Target, an ArsR family transcriptional regulator from Actinomycetes: MPDVDVFTALANPTRREVLRLLREDGPHPVNRLAGRFDMRRPSFSEHLRLLKDAGLVTERRDGRERVYSLRAEPLHELAGWLAPYESFWSARLGDLAALLEAEDD

Starting antibody Fv, numbered sequentially along each chain: VH: QVQLVQSGAEVKKPGSSVKVSCKASGGTFTSSHLNWVRQAPGQGLEWMGGIYTDEGYTNYAQKFQGRVTITADKSTSTAYMELSSLRSEDTAVYYCARPLRERVYRLRALDVWGQGTTVTVSS VL: QSVLTQPPSASGTPGQRVTISCSGSSSNIGTPMVNWYQQLPGTAPKLLIYDDKKRPSGVPDRFSGSKSGTSASLAISGLQSEDEADYYCAAFDNSLDGWVFGGGIKLTVL

The site centered on the target stretch from Asn31 to Arg41, where the loop residues Phe37, Asp38, Met39 and Arg40 ran between helices. It was rich in arginine, with the acidic Asp38 in its midst. The heavy chain met the loop, chiefly through CDR-H3 and CDR-H2, while the light chain faced target Arg32, Arg36 and Arg41. All structures and changes in binding described here were computed, not measured. Each mutant was built on the best design up to that point, called the template.

The first mutant was heavy-chain Tyr57Arg + Arg108Lys. Tyr57 had rested against target Arg40. Arg108 had lain along target Gly35 to Asp38, forming a salt bridge with Asp38 and hydrogen bonds to the backbone of Arg36, Phe37 and Met39. The pair was predicted to underperform the template, and no reliable complex emerged. Lysine offers fewer hydrogen-bonding options than arginine, and the new Arg57 may have repelled target Arg40, but the two effects could not be separated.

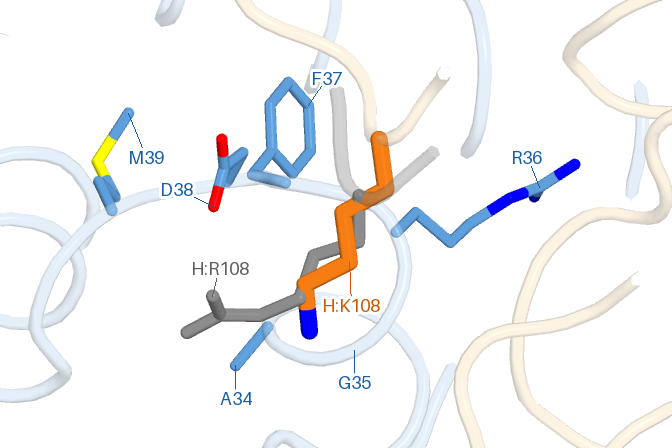
Heavy-chain Arg108Lys is shown with the old side chain in gray, the new one in orange and target Ala34 to Met39 in blue. Throughout, dashed lines are the polar contacts of just the one model drawn; the text counts only contacts that most of the models share.

Heavy-chain Glu55Gly + light-chain Thr31Ile changed a glutamate that touched target Arg40 and a threonine that touched target Asn31 and Arg32. Computationally, this mutant bound less favorably than the template. Its placement on the target was uncertain. Removing an acid beside an arginine was a plausible cost, although the isoleucine could also have contributed.

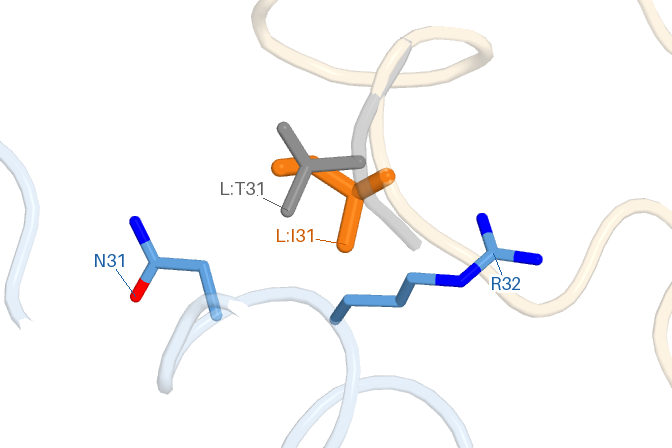
Light-chain Thr31Ile is overlaid on the template's pose beside target Asn31 and Arg32.

Heavy-chain Arg108Tyr + light-chain Lys54Phe exchanged two basic residues for aromatic ones. Arg108 had held the target loop around Asp38, while Lys54 had sat near the like charges of target Arg20 and Arg36. Under these replacements, predicted affinity went down, and the complex could not be modelled with confidence. Any relief from repulsion was probably outweighed by losing the charged partner of target Asp38.

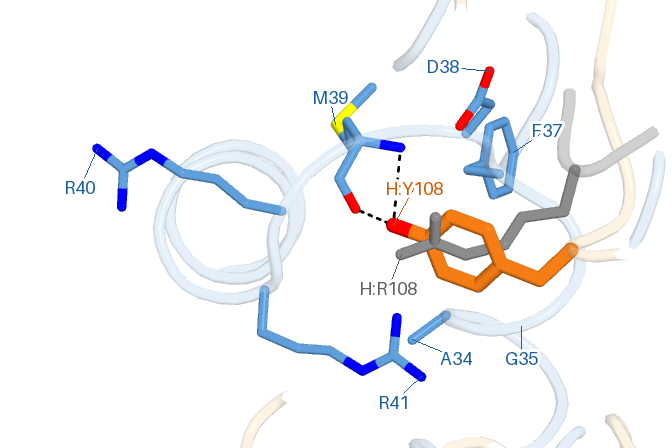
Heavy-chain Arg108Tyr appears among target residues including Phe37, Asp38 and Met39.

Heavy-chain Pro99Ala altered a residue at the base of CDR-H3 that leaned on target Asp38. Following the replacement, modelled binding was reduced. No dependable structure showed why, but the proline ring may have supplied both a contact surface and a backbone restraint that alanine lacked.

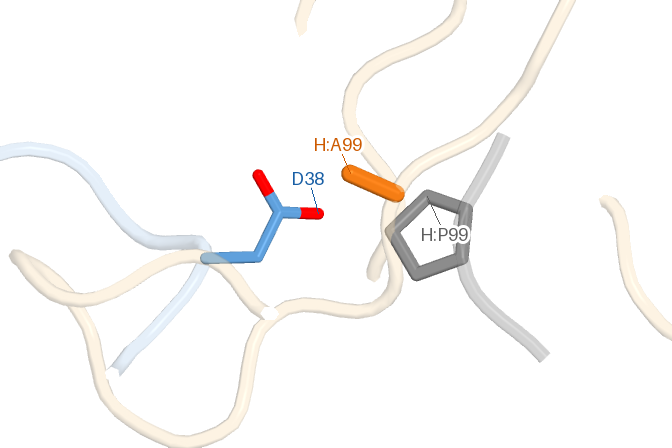
Heavy-chain Pro99Ala is overlaid on the template's pose next to target Asp38.

Heavy-chain Tyr57Gln put a flexible amide in place of the ring lying against target Arg40. With it, predicted affinity stayed about where it was, and the template was kept. Gln57 still lay against that arginine and added a hydrogen bond to it, which apparently made up for the lost aromatic surface.

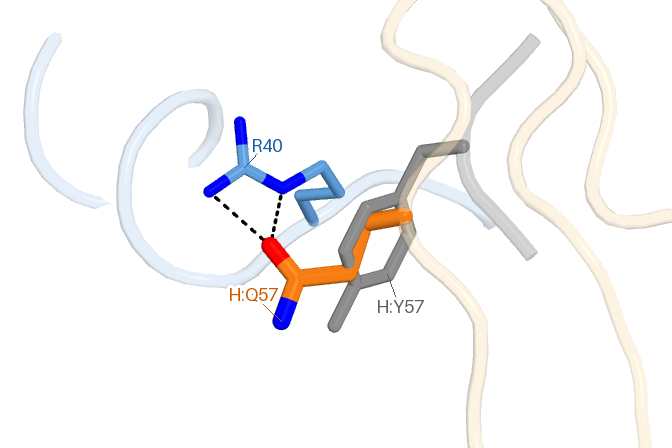
Heavy-chain Tyr57Gln is shown beside target Arg40.

Heavy-chain Arg108Gln changed only the arginine that paired with target Asp38 and bonded to the surrounding backbone. The replacement disfavored binding in the prediction and left the bound arrangement unresolved. Glutamine can donate hydrogen bonds but is shorter and neutral, suggesting that polarity alone was not enough here.

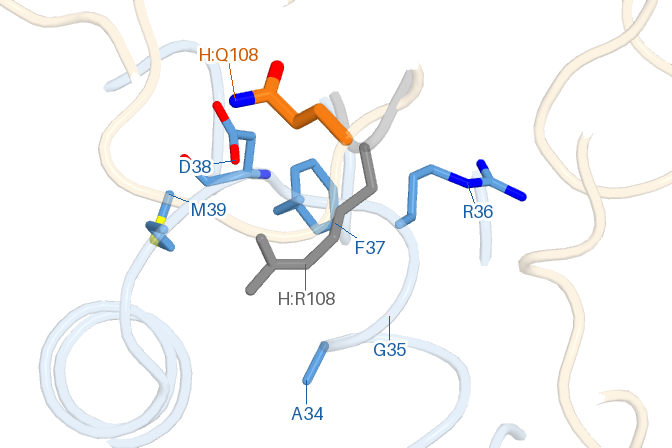
Heavy-chain Arg108Gln is overlaid on the template's pose with target Ala34 to Met39.

Heavy-chain Leu107Trp enlarged a CDR-H3 side chain in contact with target Phe37. In the computed comparison, it fell short of the template. Its new contacts could not be established, but the rigid indole may have been too bulky for the space beside the target loop.

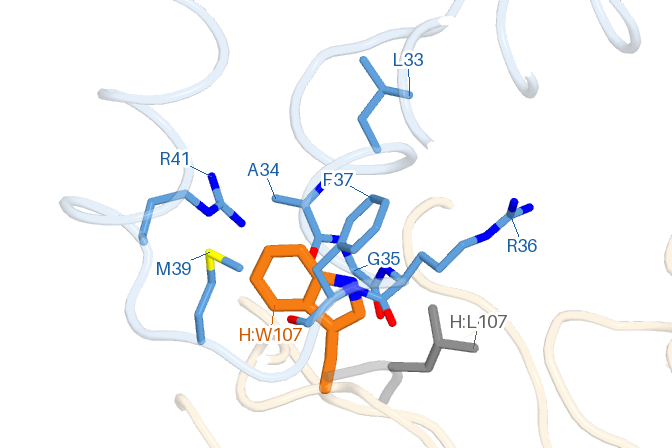
Heavy-chain Leu107Trp is overlaid on the template's pose near target Leu33 to Phe37, Met39 and Arg41.

Heavy-chain Ser32Gly removed a CDR-H1 side chain that only grazed target Asp38. Computationally, this mutant bound more favorably than the template and took its place. Gly32 was just as marginal a contact, but heavy-chain Arg106 gained a salt bridge to target Asp38. The benefit was probably indirect, perhaps from room or backbone freedom that let the neighboring loops settle, and the bridge was not necessarily its cause.

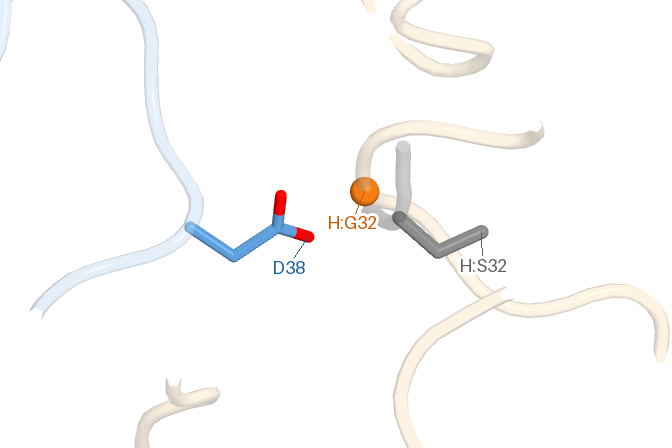
Heavy-chain Ser32Gly is shown with target Asp38.

Light-chain Pro32Ala altered a CDR-L1 residue in faint contact with target Gly35. Under this replacement, predicted affinity held roughly steady, and the proline was retained. Alanine brushed the same glycine, while light-chain Thr31 lost contact with target Arg32 and heavy-chain Arg106 lost its salt bridge to target Asp38. Neither interaction therefore seemed decisive.

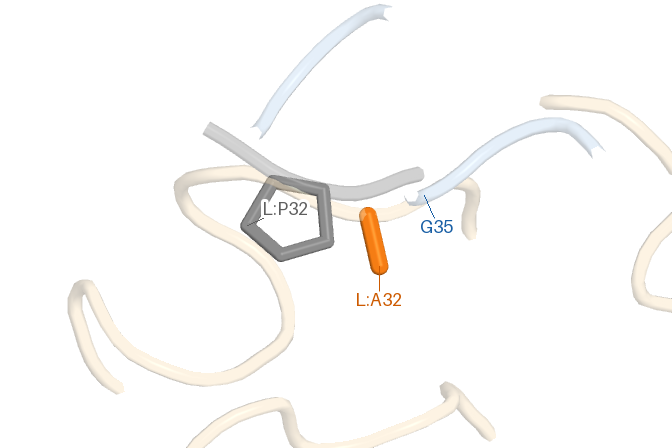
Light-chain Pro32Ala is shown with target Gly35.

Heavy-chain Tyr52Arg + light-chain Asp51Gly involved both sides of the site. Tyr52 had covered target Met39 and Arg40, and Asp51 had formed a salt bridge with target Arg36. Following these replacements, predicted binding was greatly reduced, with no trustworthy model of the complex. Both made the binder more positive opposite target arginines, a likely penalty, though the share of each remained unknown.

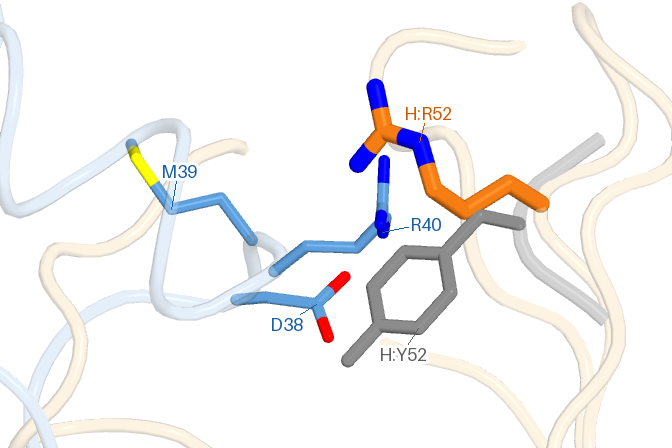
Heavy-chain Tyr52Arg is overlaid on the template's pose beside target Asp38, Met39 and Arg40.

Heavy-chain Tyr105Val + light-chain Thr31Tyr removed one tyrosine and introduced another. Tyr105 had touched target Glu17 and Phe37, hydrogen bonding to the glutamate, and Thr31 had touched target Asn31 and Arg32. With the pair, predicted affinity rose, and both entered the template. Val105 lost the hydrogen bond but kept both neighbors and reached target Pro13. Light-chain Tyr31 lay against target Arg32, and heavy-chain Arg106 lost its salt bridge to target Asp38. Valine may have fitted the nonpolar patch better, or the new ring may have suited the arginine; neither was tested alone.

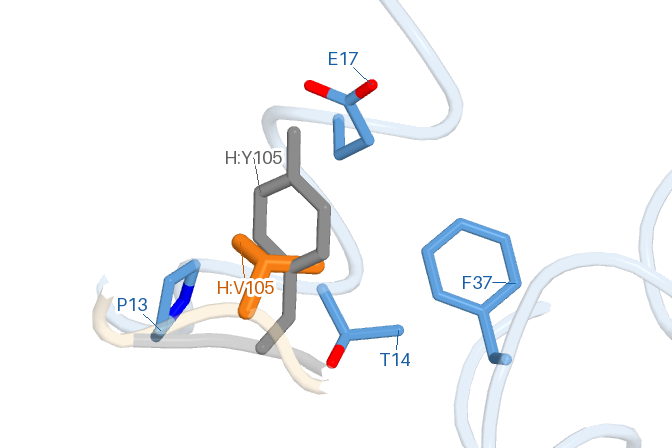
Heavy-chain Tyr105Val is shown among target Pro13, Thr14, Glu17 and Phe37.

Heavy-chain Arg106Leu + Arg108Ser replaced two CDR-H3 arginines. Arg106 had shared a backbone hydrogen bond with target Asp38, and Arg108 had engaged that residue's charge and the backbone around it. The combination was predicted to disfavor binding strongly, and no convincing pose was found. Backbone bonds can survive a change of side chain, so the likelier cost was the loss of positive charge and side-chain bonding around the aspartate.

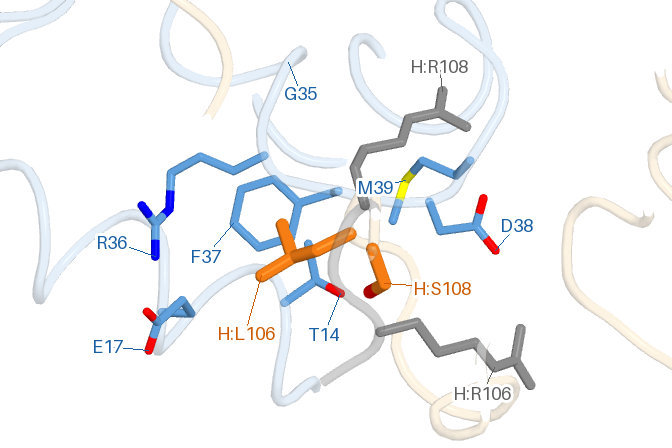
Heavy-chain Arg106Leu + Arg108Ser is overlaid on the template's pose with target Thr14, Glu17 and Gly35 to Met39.

Heavy-chain Arg108Ala cut the side chain spanning target Arg36 to Met39 back to a methyl group. It was predicted to trail the template by a wide margin. Although its pose was uncertain, this single replacement isolated the arginine's importance, which presumably came from combining packing, hydrogen bonds and a salt bridge in one residue.

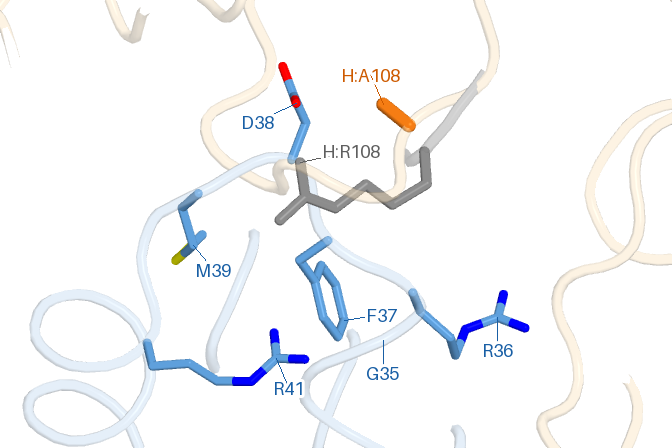
Heavy-chain Arg108Ala is overlaid on the template's pose with target Gly35 to Met39 and Arg41.

Heavy-chain Glu55Tyr + Arg106Tyr placed rings at two charged positions. In this template, Glu55 had a salt bridge to target Arg40 and a hydrogen bond to target Ser43, while Arg106 had its backbone bond to target Asp38. Computationally, the mutant bound far less favorably than the template, and its contacts could not be assigned. Lost charge pairing or crowding at either position could have been responsible.

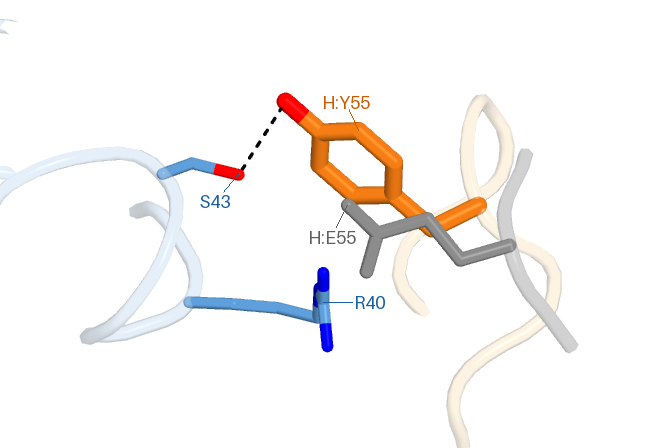
Heavy-chain Glu55Tyr is shown beside target Arg40 and Ser43.

Heavy-chain Tyr57Phe + light-chain Met33Asp changed residues lying against target Arg40 and Arg36, respectively. Under these replacements, expected affinity went down. Both new residues kept those contacts, but Asp33 formed no salt bridge. It may have given up methionine's nonpolar surface for an unpaired charge, though a cost from the missing tyrosine hydroxyl could not be excluded.

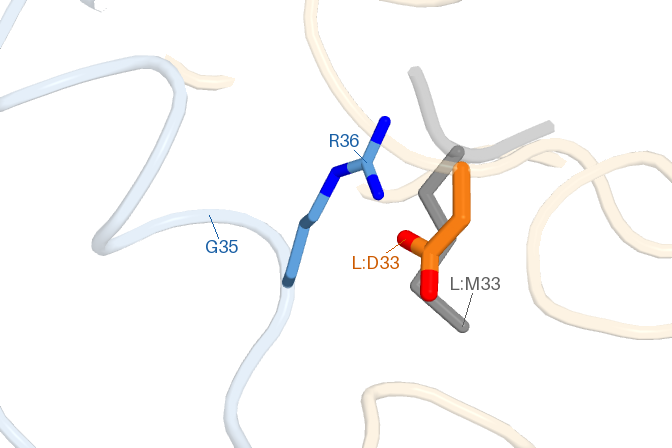
Light-chain Met33Asp is shown beside target Gly35 and Arg36.

Heavy-chain Val104Gly removed a branched CDR-H3 side chain that rested on target Pro13. Following the replacement, predicted binding was greatly enhanced, and this mutant became the template. Gly104 hardly reached the proline, but heavy-chain Arg103 gained a salt bridge to target Glu17, while also nearing the like charge of target Arg20, and heavy-chain Val105 gained contact with target Thr14. Heavy-chain Leu107 left target Phe37, and light-chain Asn94 lost a hydrogen bond to the backbone of target Asn31. Glycine probably allowed a loop shape in which its neighbors fitted the target helix better.

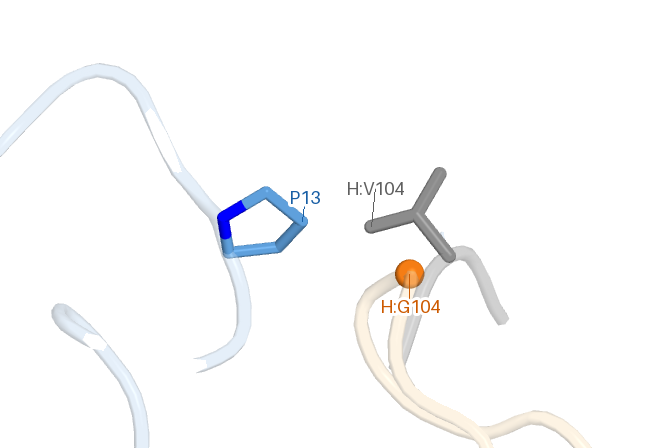
Heavy-chain Val104Gly is shown with target Pro13.

Heavy-chain Glu55Trp replaced the acid that lay against target Arg40 and paired with its charge. With tryptophan, predicted affinity fell. The indole only skimmed that arginine, and light-chain Asn94 lost its hydrogen bond to target Arg41. Around target Asp38, heavy-chain His33 traded its backbone bond for another hydrogen bond and packing, and heavy-chain Arg106 added a hydrogen bond. These gains apparently did not repay the lost salt bridge.

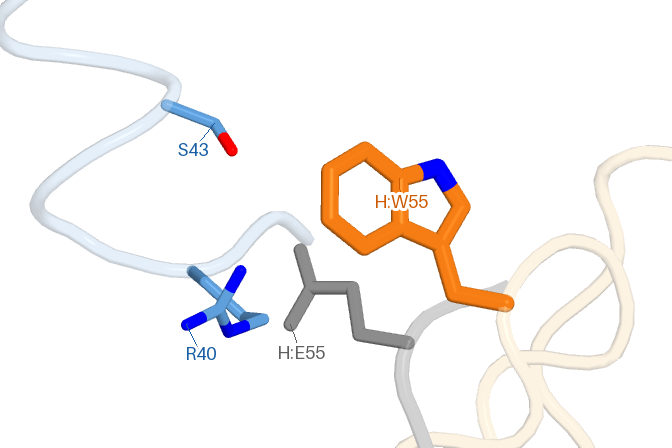
Heavy-chain Glu55Trp is shown beside target Arg40 and Ser43.

Light-chain Asn94Asp put a charge on the CDR-L3 residue that hydrogen bonded to target Arg41. Its predicted influence on binding was about neutral, and it was not carried forward. The hydrogen bond became a salt bridge, whose added attraction may have been offset by the cost of stripping water from the carboxylate.

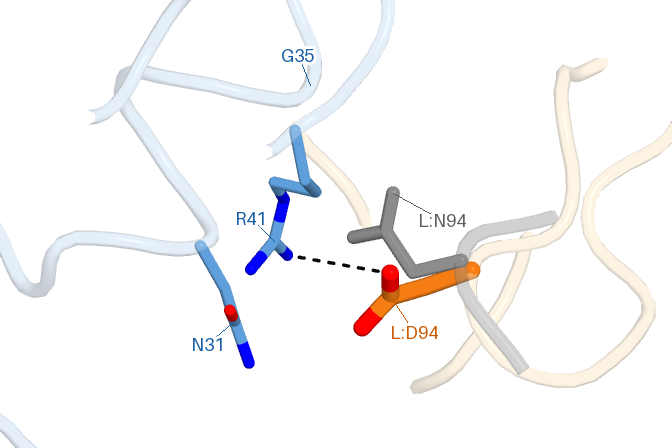
Light-chain Asn94Asp is shown with target Asn31, Gly35 and Arg41.

The best design carried heavy-chain Ser32Gly + Val104Gly + Tyr105Val and light-chain Thr31Tyr, and was predicted to bind far better than the starting antibody.

Its sequence was: VH: QVQLVQSGAEVKKPGSSVKVSCKASGGTFTSGHLNWVRQAPGQGLEWMGGIYTDEGYTNYAQKFQGRVTITADKSTSTAYMELSSLRSEDTAVYYCARPLRERGVRLRALDVWGQGTTVTVSS VL: QSVLTQPPSASGTPGQRVTISCSGSSSNIGYPMVNWYQQLPGTAPKLLIYDDKKRPSGVPDRFSGSKSGTSASLAISGLQSEDEADYYCAAFDNSLDGWVFGGGIKLTVL

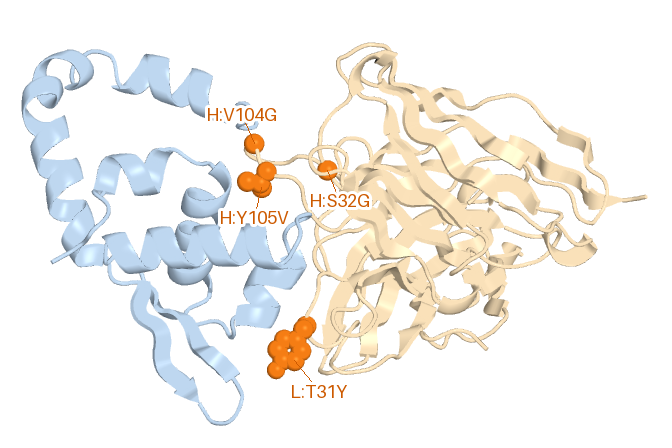
The whole final complex is shown with the target in pale blue, the binder in pale orange and the side chains that differ from the start as orange spheres.

The predictions favored, most consistently, an arginine at heavy-chain 108 to pair with target Asp38 and bond to the backbone around it. Heavy-chain His33, Pro99 and Arg106 surrounded the same aspartate, although only the proline was tested alone. Target Arg40 was best met by heavy-chain Glu55 with Tyr52 alongside, and either tyrosine or glutamine served at heavy-chain 57. On the light chain, the preferred arrangement set Met33 and Asp51 against target Arg36, asparagine or aspartate at 94 against target Arg41, and Tyr31 against target Arg32, with a hydrogen bond to target Glu65 in the final model.

The predictions also favored glycine at heavy-chain 32 and 104, probably for what it let other residues do. In the best design, heavy-chain Arg103 paired with target Glu17, and the compact heavy-chain Val105 sat among target Pro13, Thr14, Glu17 and Phe37. They argued against replacing heavy-chain Arg108, placing tryptophan at heavy-chain 55 or 107, and removing acids or adding positive charge opposite the target's arginines. Yet the added acids brought no predicted gain on this basic surface, so fit and loop shape appeared to matter alongside charge.